# Side-chain swaps in a minibinder against a Chloroflexota oxidase-family protein

The target is a pyridoxamine 5'-phosphate oxidase family protein from a Chloroflexota bacterium.

Target sequence: MIVLTDEMRRAIADALDDGCPVISSSVDGEGQPSMSFYGSTQVHSDDQLAIWVRNPAGDILRRIAANPRIAFLYRNPAQRQMWQFHGRARVVDDAETRTAIYDGSHKAERDRDPERLGVAVVVDLDRVLERGAVLMER

The starting design is a helical minibinder of 66 residues: GFEEFMERLRGASFDEKERLMLRFIRENDPDKVEALMDGVEKDEIDFSPKVAAAAFDAMLRKAAAQ

Co-folded model of the target and the binder:
């Protein structure tokens, strides 16, 4: 069972301001890993993350369509925090969920997409690691 | 300049992004590497694991030097 803790929720919410941006990793159809920062990374529920992908033609969208497996890395050495979040990404297009994810994104991310042209992505978590060891799993 | 370099990255294929960024990291001081990674974050630019390793190593050396 996965239940994201209050510590994890605060850490992810503050990540961009703390200089500890969350890194994503996904793969293309040939298995090539790619990494990106998504400043919009947020907790969506007890067992889900979400991101707002500002570029609707972004390569991440093609990657998750081909292979939904995705990982997120958060590290804050000052707080001795290091987590990985493993899950499956999916585009969501209902207005309520899009609004929640856009509004839950850091202000800097919203300011870069004021017309809300981006794409909401929900990540259903399968596993959470703490410093390389499985802390939680589905 | 730097803005022109960032524009070139945005339009490049994944393999070319890797080559350009690795060259940039090798040829520039850590302050410029930090600026690169700030721009990469701002523009949602993809990077390979090799770029991640090289850039973070450079920024760790900057932090240790300060």
């Amino acid at each position: 069972m996965i239940v994201l803790t209050d510590e994890m929720r605060r850490a992810i919410a503050d990540a961009l301001d703390d200089g500890c941006p969350v890194i994503s990793s996904s793969v293309d159809g040939e298995g090539q890993p790619s990494m990106s920062f998504y400043g919009s990374t947020q907790v969506h529920s007890d067992d889900q993350l979400a991101i707002w992908v500002r570029n609707p033609a972004g390569d991440i969208l093609r990657r998750i369509a081909a292979n939904p497996r995705i990982a997120f890395l958060y590290r804050n050495p000052a707080q001795r925090q290091m987590w990985q979040f493993h899950g499956r990404a999916r585009v969501v297009d209902d207005a309520e969920t899009r609004t929640a994810i856009y509004d839950g994104s850091h202000k800097a991310e919203r300011d870069r997409d004021p017309e809300r042209l981006g794409v909401a992505v929900v990540v259903d978590l399968d596993r959470v690691l703490e410093r390389g060891a499985v802390l939680m799993e589905r | 300049g730097f803005e022109e370099f960032m524009e070139r990255l945005r339009g490049a294929s994944f393999d070319e992004k890797e080559r350009l960024m690795l060259r940039f990291i090798r040829e520039n001081d850590p302050d410029k590497v930090e600026a690169l990674m700030d721009g990469v974050e701002k523009d949602e630019i993809d990077f390979s694991p090799k770029v991640a390793a090289a850039a973070f190593d450079a920024m760790l050396r900057k932090a240790a030097a300060q």

The target's site centres on a strand running from Q32 to F37. It offers nonpolar surface at L16, P21, I23, M35 and F37, along with charged groups that include R54, R63, R75, E109 and R112.

All structures and binding effects described here are computed, and none has been measured. Each step alters the baseline, the best design up to that point, and is judged against it.

## Step 1: F47→P

Binder F47, in the loop between helices 3 and 4, lies against target M35, S36 and F37 and shares a main-chain hydrogen bond with M35. Swapping it for proline is predicted to impair binding severely.

The variant cannot be placed reliably on the target. Proline lacks both the aromatic ring and a backbone NH, so packing and main-chain pairing may suffer together. F47 stays.

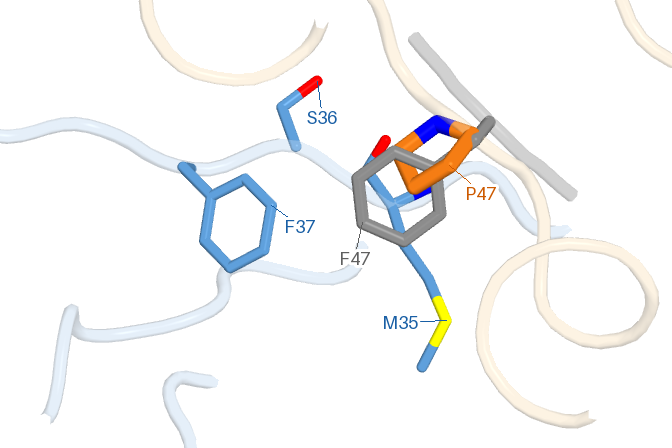
F47→P laid onto the earlier pose, with the old side chain gray, the new one orange, and target M35, S36 and F37 blue. These views use one predicted model apiece and draw its polar contacts as dashes; the text counts only contacts that most of the models share.

## Step 2: F14→Q and F56→M

Binder F14, on helix 2, rests on target Q32 and S34, while binder F56, on helix 4, meets target I23. With glutamine and methionine in their places, the design underperforms in silico and is set aside.

No trustworthy bound arrangement emerges. Flexible chains probably cover these strand surfaces less well than flat rings, though either swap could be responsible.

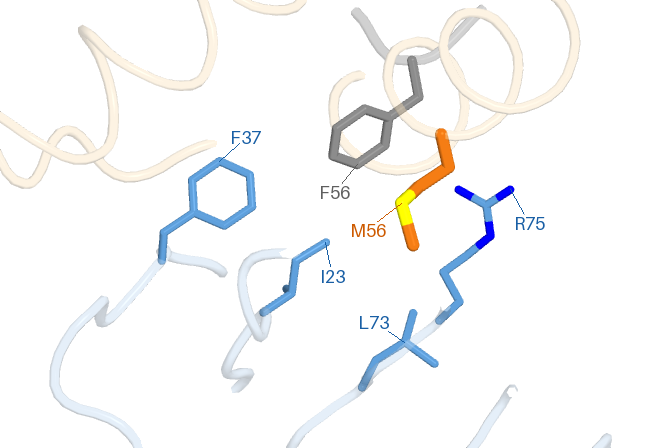
F56→M beside target I23, F37, L73 and R75.

## Step 3: E44→Q and L60→D

The binder's loop residue E44 touches target Y38 and R54, forming a salt bridge with R54 and a hydrogen bond to its backbone, and lies near target E109. Binder L60, on helix 4, has no steady partner. Together the swaps are predicted to improve binding, and both enter the baseline.

Q44 gives up the salt bridge but keeps the packing and backbone bond, and it now hydrogen-bonds to E109. D60 forms a salt bridge with target R75. Relief of acid-to-acid repulsion and the new charge pair are both plausible contributors.

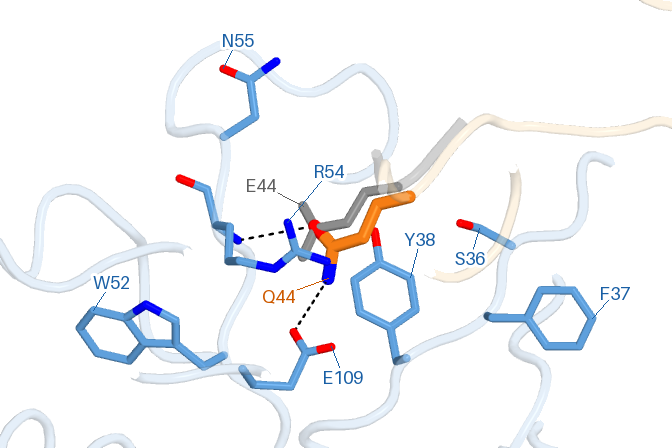
E44→Q among target Y38, W52, R54 and E109.

## Step 4: S48→I and P49→W

Binder S48, in the loop, only grazes target M35, and binder P49 begins helix 4 against target P33 and M35. With isoleucine and tryptophan here, the modelled interaction gets much weaker, so neither is kept.

The complex is too uncertain to read contacts from. Added bulk may crowd the strand, or the turn into the helix may depend on serine and proline.

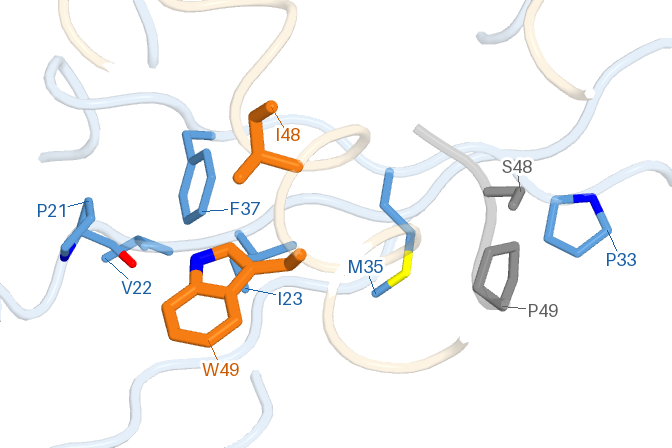
S48→I and P49→W overlaid on the earlier pose, near target P33, M35 and F37.

## Step 5: S48→M and P49→M

The same binder pair, beside target P33 and M35, now becomes two methionines. This is predicted to weaken binding greatly, and the baseline stands.

Again there is no dependable pose. Since flexible chains also fare badly, local geometry may be the issue: serine often caps a helix, and proline suits its first turn.

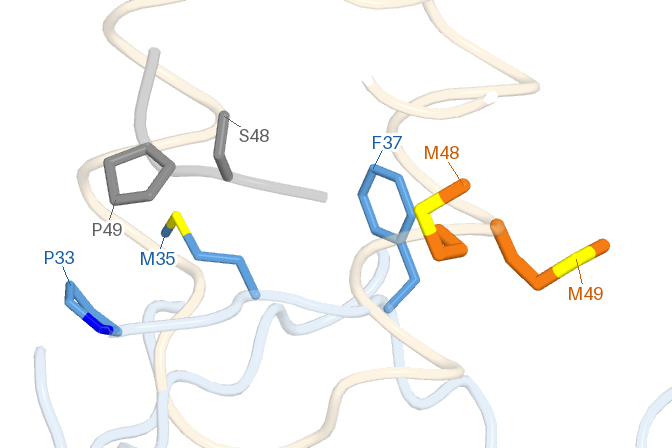
S48→M and P49→M overlaid on the earlier pose, with target P33, M35 and F37.

## Step 6: K42→M and F47→L

Binder K42, on helix 3, leans on target R112 and bonds through its backbone to target R54, while binder F47 covers target M35 to F37. The double swap underperforms badly in silico and is dropped.

Its position on the target is unresolved. Leucine retains a backbone NH, which hints that the ring itself matters at 47, but the accompanying methionine prevents a clean assignment.

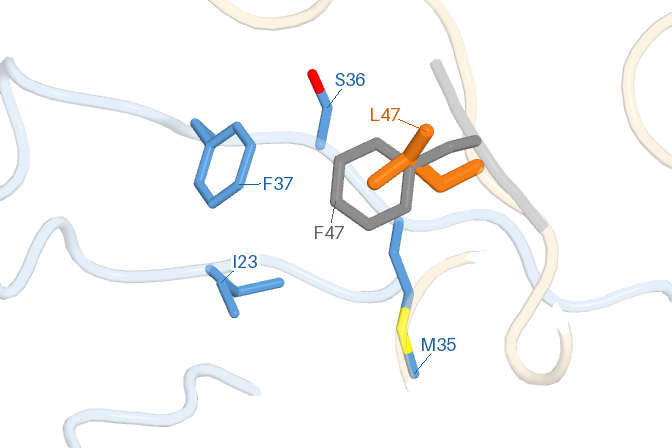
F47→L with target I23, M35, S36 and F37.

## Step 7: A55→L

Binder A55 sits on helix 4 without any persistent target contact. Leucine here is predicted to strengthen binding and is carried forward.

L55 has no steady partner either. Elsewhere, binder E41 reaches target L16, binder F56 trades target F37 for L73, and binder Q44 loses its bond to target E109 while its backbone gains one to target S36. Leucine may settle the helix or its packing within the binder, but direct contacts do not explain the gain.

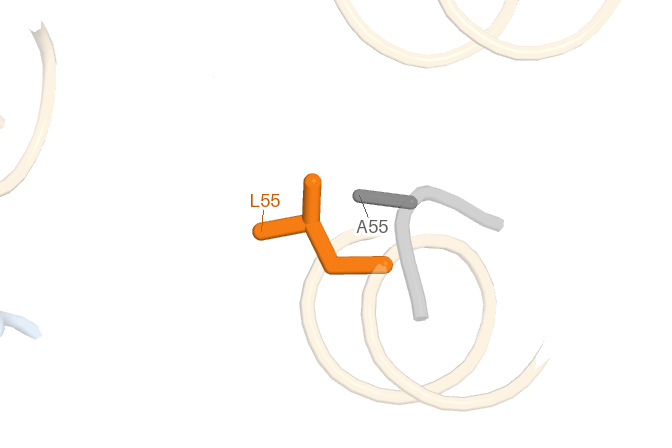
A55→L, with no target residue near enough to draw.

## Step 8: E41→L and I45→S

Binder E41, on helix 3, lies against target L16, P21 and F37, salt-bridged to target R112 and close to E109. Binder I45, in the loop, brushes target M35 and S36. The modelled interaction gets much stronger with these swaps, and both join the baseline.

L41 covers the same nonpolar patch, and its backbone bonds to target R54. The S45 backbone bonds to S36, binder Q44 engages the target backbone at W52 and R54, and binder F56 regains target F37. Leucine probably suits a greasy surface beside an acid better than glutamate does, while serine may let the loop seat more closely. Their shares cannot be separated.

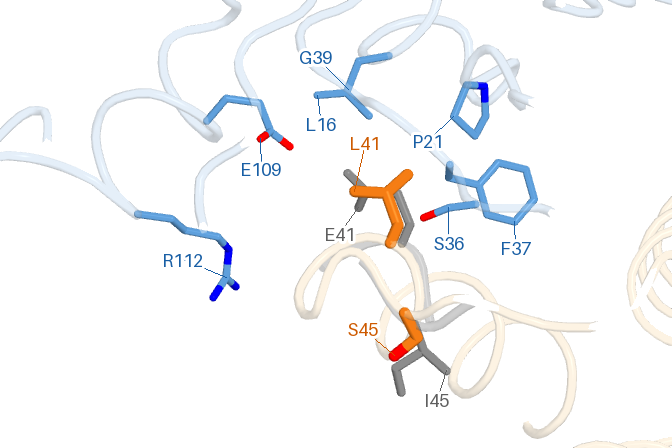
E41→L and I45→S with target L16, P21, S36, F37, E109 and R112.

## Step 9: Q44→D

Binder Q44 now nestles against target Y38 and R54, hydrogen-bonding to S36 and the backbone of W52 and R54. Aspartate is predicted to impair binding, so glutamine remains.

D44 keeps the R54 backbone bond and adds a salt bridge to that arginine, but loses the packing and the other bonds. It seems too short to maintain the network, and it returns a negative charge to the neighbourhood of target E109.

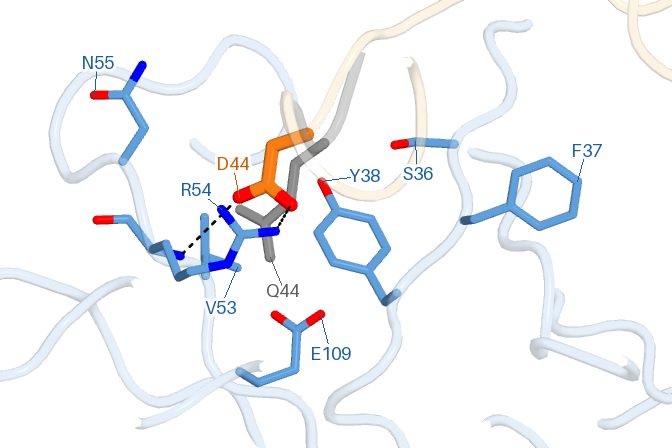
Q44→D near target S36, Y38, R54 and E109.

## Step 10: V40→A and D60→G

Binder V40, on helix 3, touches target F37, and binder D60 pairs with target R75. Trimming both is predicted to weaken binding sharply, and the variant is discarded.

Neither small residue holds a target contact, although binder L55 now meets F37. Lost packing, the missing salt bridge and glycine's tendency to loosen helices could all contribute.

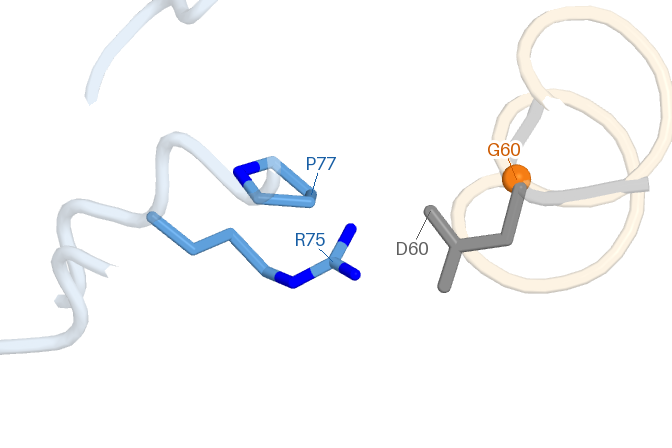
D60→G beside target R75 and P77.

## Step 11: K42→R

Binder K42 lies along the similarly charged target R112, with its backbone bonded to target R54. Arginine leaves predicted binding about the same, and the baseline keeps lysine.

R42 preserves both the packing and the bond. That fits a position working through its main chain and a long side-chain stem, which either residue supplies.

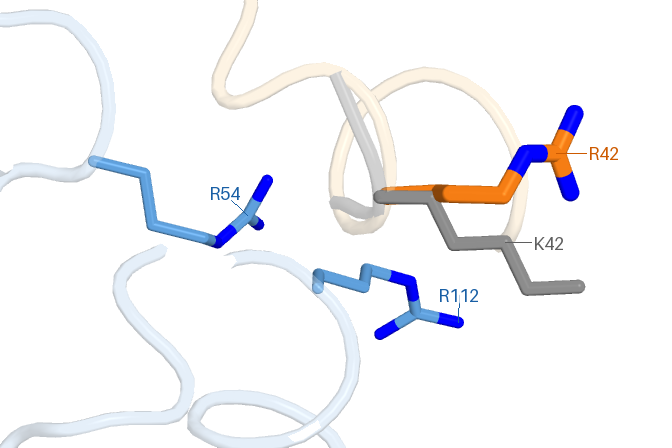
K42→R with target R54 and R112.

## Step 12: D60→F

Here binder D60, the salt-bridge partner of target R75, changes alone. The phenylalanine variant underperforms by a wide margin in silico and is not adopted.

The ring hardly reaches R75. Binder F56 also loses target F37 and R75, and binder M37 loses target P21. The charge pair may help hold helix 4 in place, though the ring's bulk could add to the disruption.

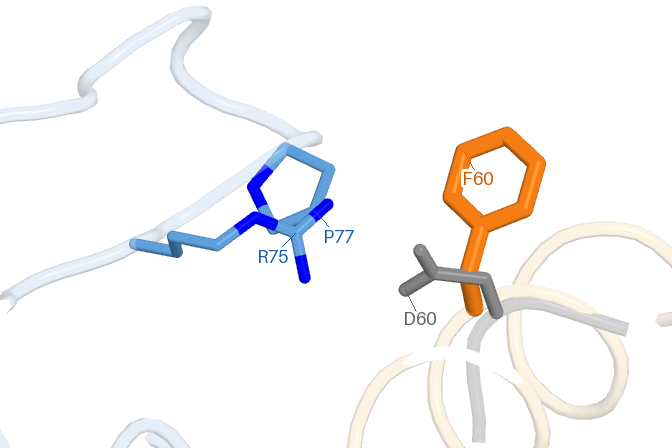
D60→F next to target R75 and P77.

## Step 13: K42→M and D60→Q

These swaps neutralize binder K42, beside target R54 and R112, and binder D60, opposite target R75. The modelled interaction gets weaker, leaving the baseline unchanged.

M42 retains the backbone bond and packing, whereas Q60 only skims R75. The lost salt bridge is therefore the likelier cause, suggesting that polarity alone is insufficient at 60, although methionine is not tested separately.

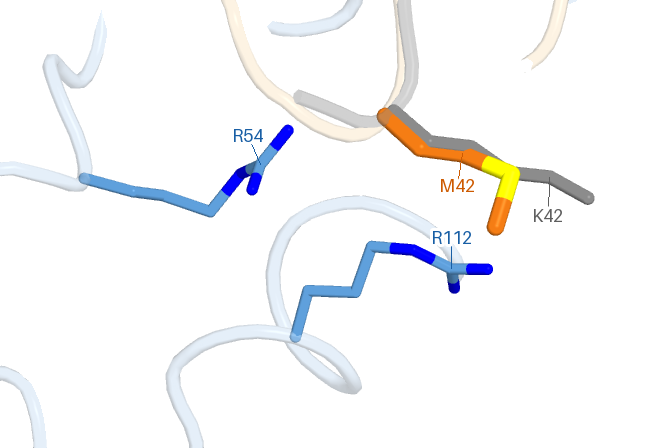
K42→M alongside target R54 and R112.

## Step 14: F56→D

In this baseline, binder F56 spans target I23, F37 and R75. An aspartate in its place is predicted to impair binding, so the ring stays.

D56 contacts R75 and forms a salt bridge with it, but lets go of I23 and F37, and binder M37 loses target P21. Another charge pair apparently cannot repay the lost nonpolar packing.

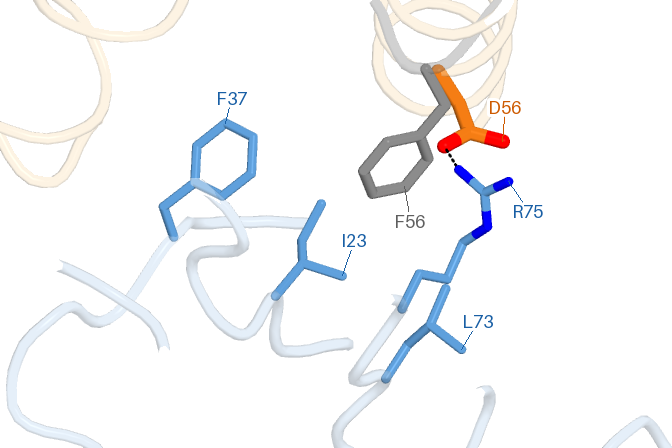
F56→D among target I23, F37, L73 and R75.

## Step 15: F14→D and L41→M

Binder F14 covers target Q32 and S34, and binder L41 occupies the patch at target L16, P21 and F37. In silico, the swapped pair falls far below the baseline and is rejected.

M41 reproduces leucine's contacts, while D14 makes no lasting ones. Binder Q44 loses its bonds to target S36 and W52, and target F37 meets binder L55 instead of F56. Losing the ring at 14 is a likely cause, consistent with step 2, but methionine may also disturb the nearby loop.

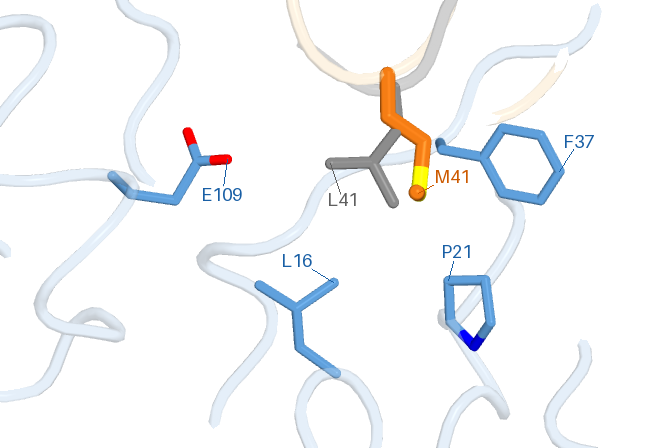
L41→M with target L16, P21, F37 and E109.

## Step 16: S45→R and D60→I

Binder S45 bonds through its backbone to target S36, and binder D60 pairs with target R75. Arginine and isoleucine here are predicted to weaken binding substantially, and neither is retained.

R45 keeps the backbone bond, I60 rests against R75 without a salt bridge, and binder F14 slips off target Q32. The missing acid again looks important, though a bulky arginine in the loop may carry its own cost.

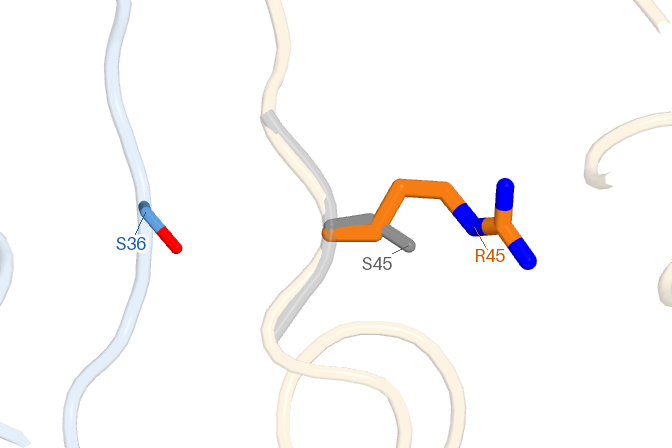
S45→R beside target S36.

## Step 17: L55→K

Binder L55 makes only glancing contact with target F37. With lysine there, the modelled interaction gets far weaker, so leucine remains.

K55 finds no steady partner, and the binder shifts on the target. Binder M37 loses target P21, and binder L41 loses its backbone bond to target R54. As in step 7, the effect looks indirect, with a larger nonpolar residue perhaps supporting the binder's shape in a way a charged one cannot.

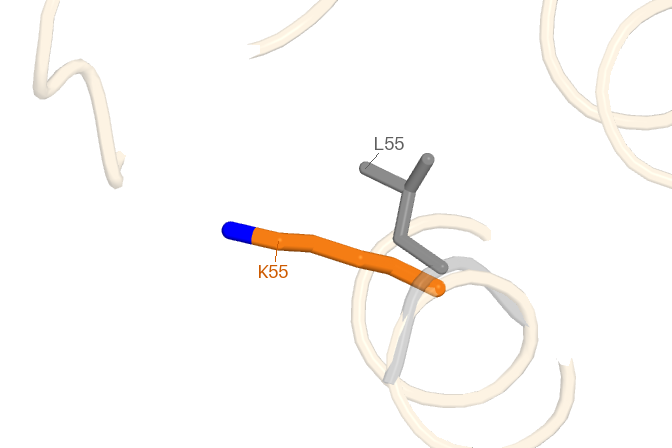
L55→K with the old binder laid onto the new pose and no target residue within drawing range.

## The final design and what the target wants

The best design comes from step 8 and far outperforms the start in silico. It carries E41→L, E44→Q, I45→S, A55→L and L60→D, and its interface is predicted with confidence.

Final sequence: GFEEFMERLRGASFDEKERLMLRFIRENDPDKVEALMDGVLKDQSDFSPKVAAALFDAMDRKAAAQ

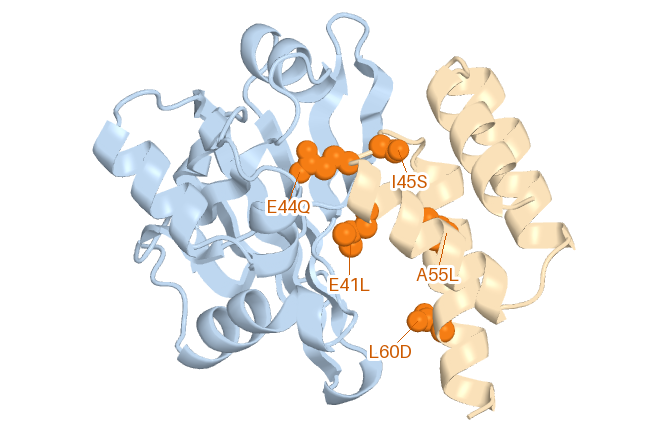
The final complex, with the target pale blue, the binder pale orange, and side chains that differ from the start as orange spheres.

The predictions favor nonpolar cover around target F37, supplied by binder M37, V40, L41, F47 and F56, with L41 extending to target L16 and P21. Along the same target strand, they favor keeping binder F14 over Q32 and S34, and the binder's S48 and P49 beside M35.

In the binder's loop, they favor a neutral amide at 44 that reaches the target backbone, serine at 45 in combination with L41, and F47 paired by its main chain with target M35. Binder D46 pairs with target R63 but is never varied. An acid at binder position 60, facing target R75, is consistently preferred. Binder position 42 accepts lysine or arginine, and leucine is the best residue tried at 55 despite scarcely meeting the target.

The variants predicted to bind less well remove interface rings, enlarge the serine and proline at the start of helix 4, put acids near target E109, place lysine at 55 or neutralize 60. In these models, a salt bridge is worth having where it adds to the existing packing and hydrogen bonds, and is a poor trade where it replaces them.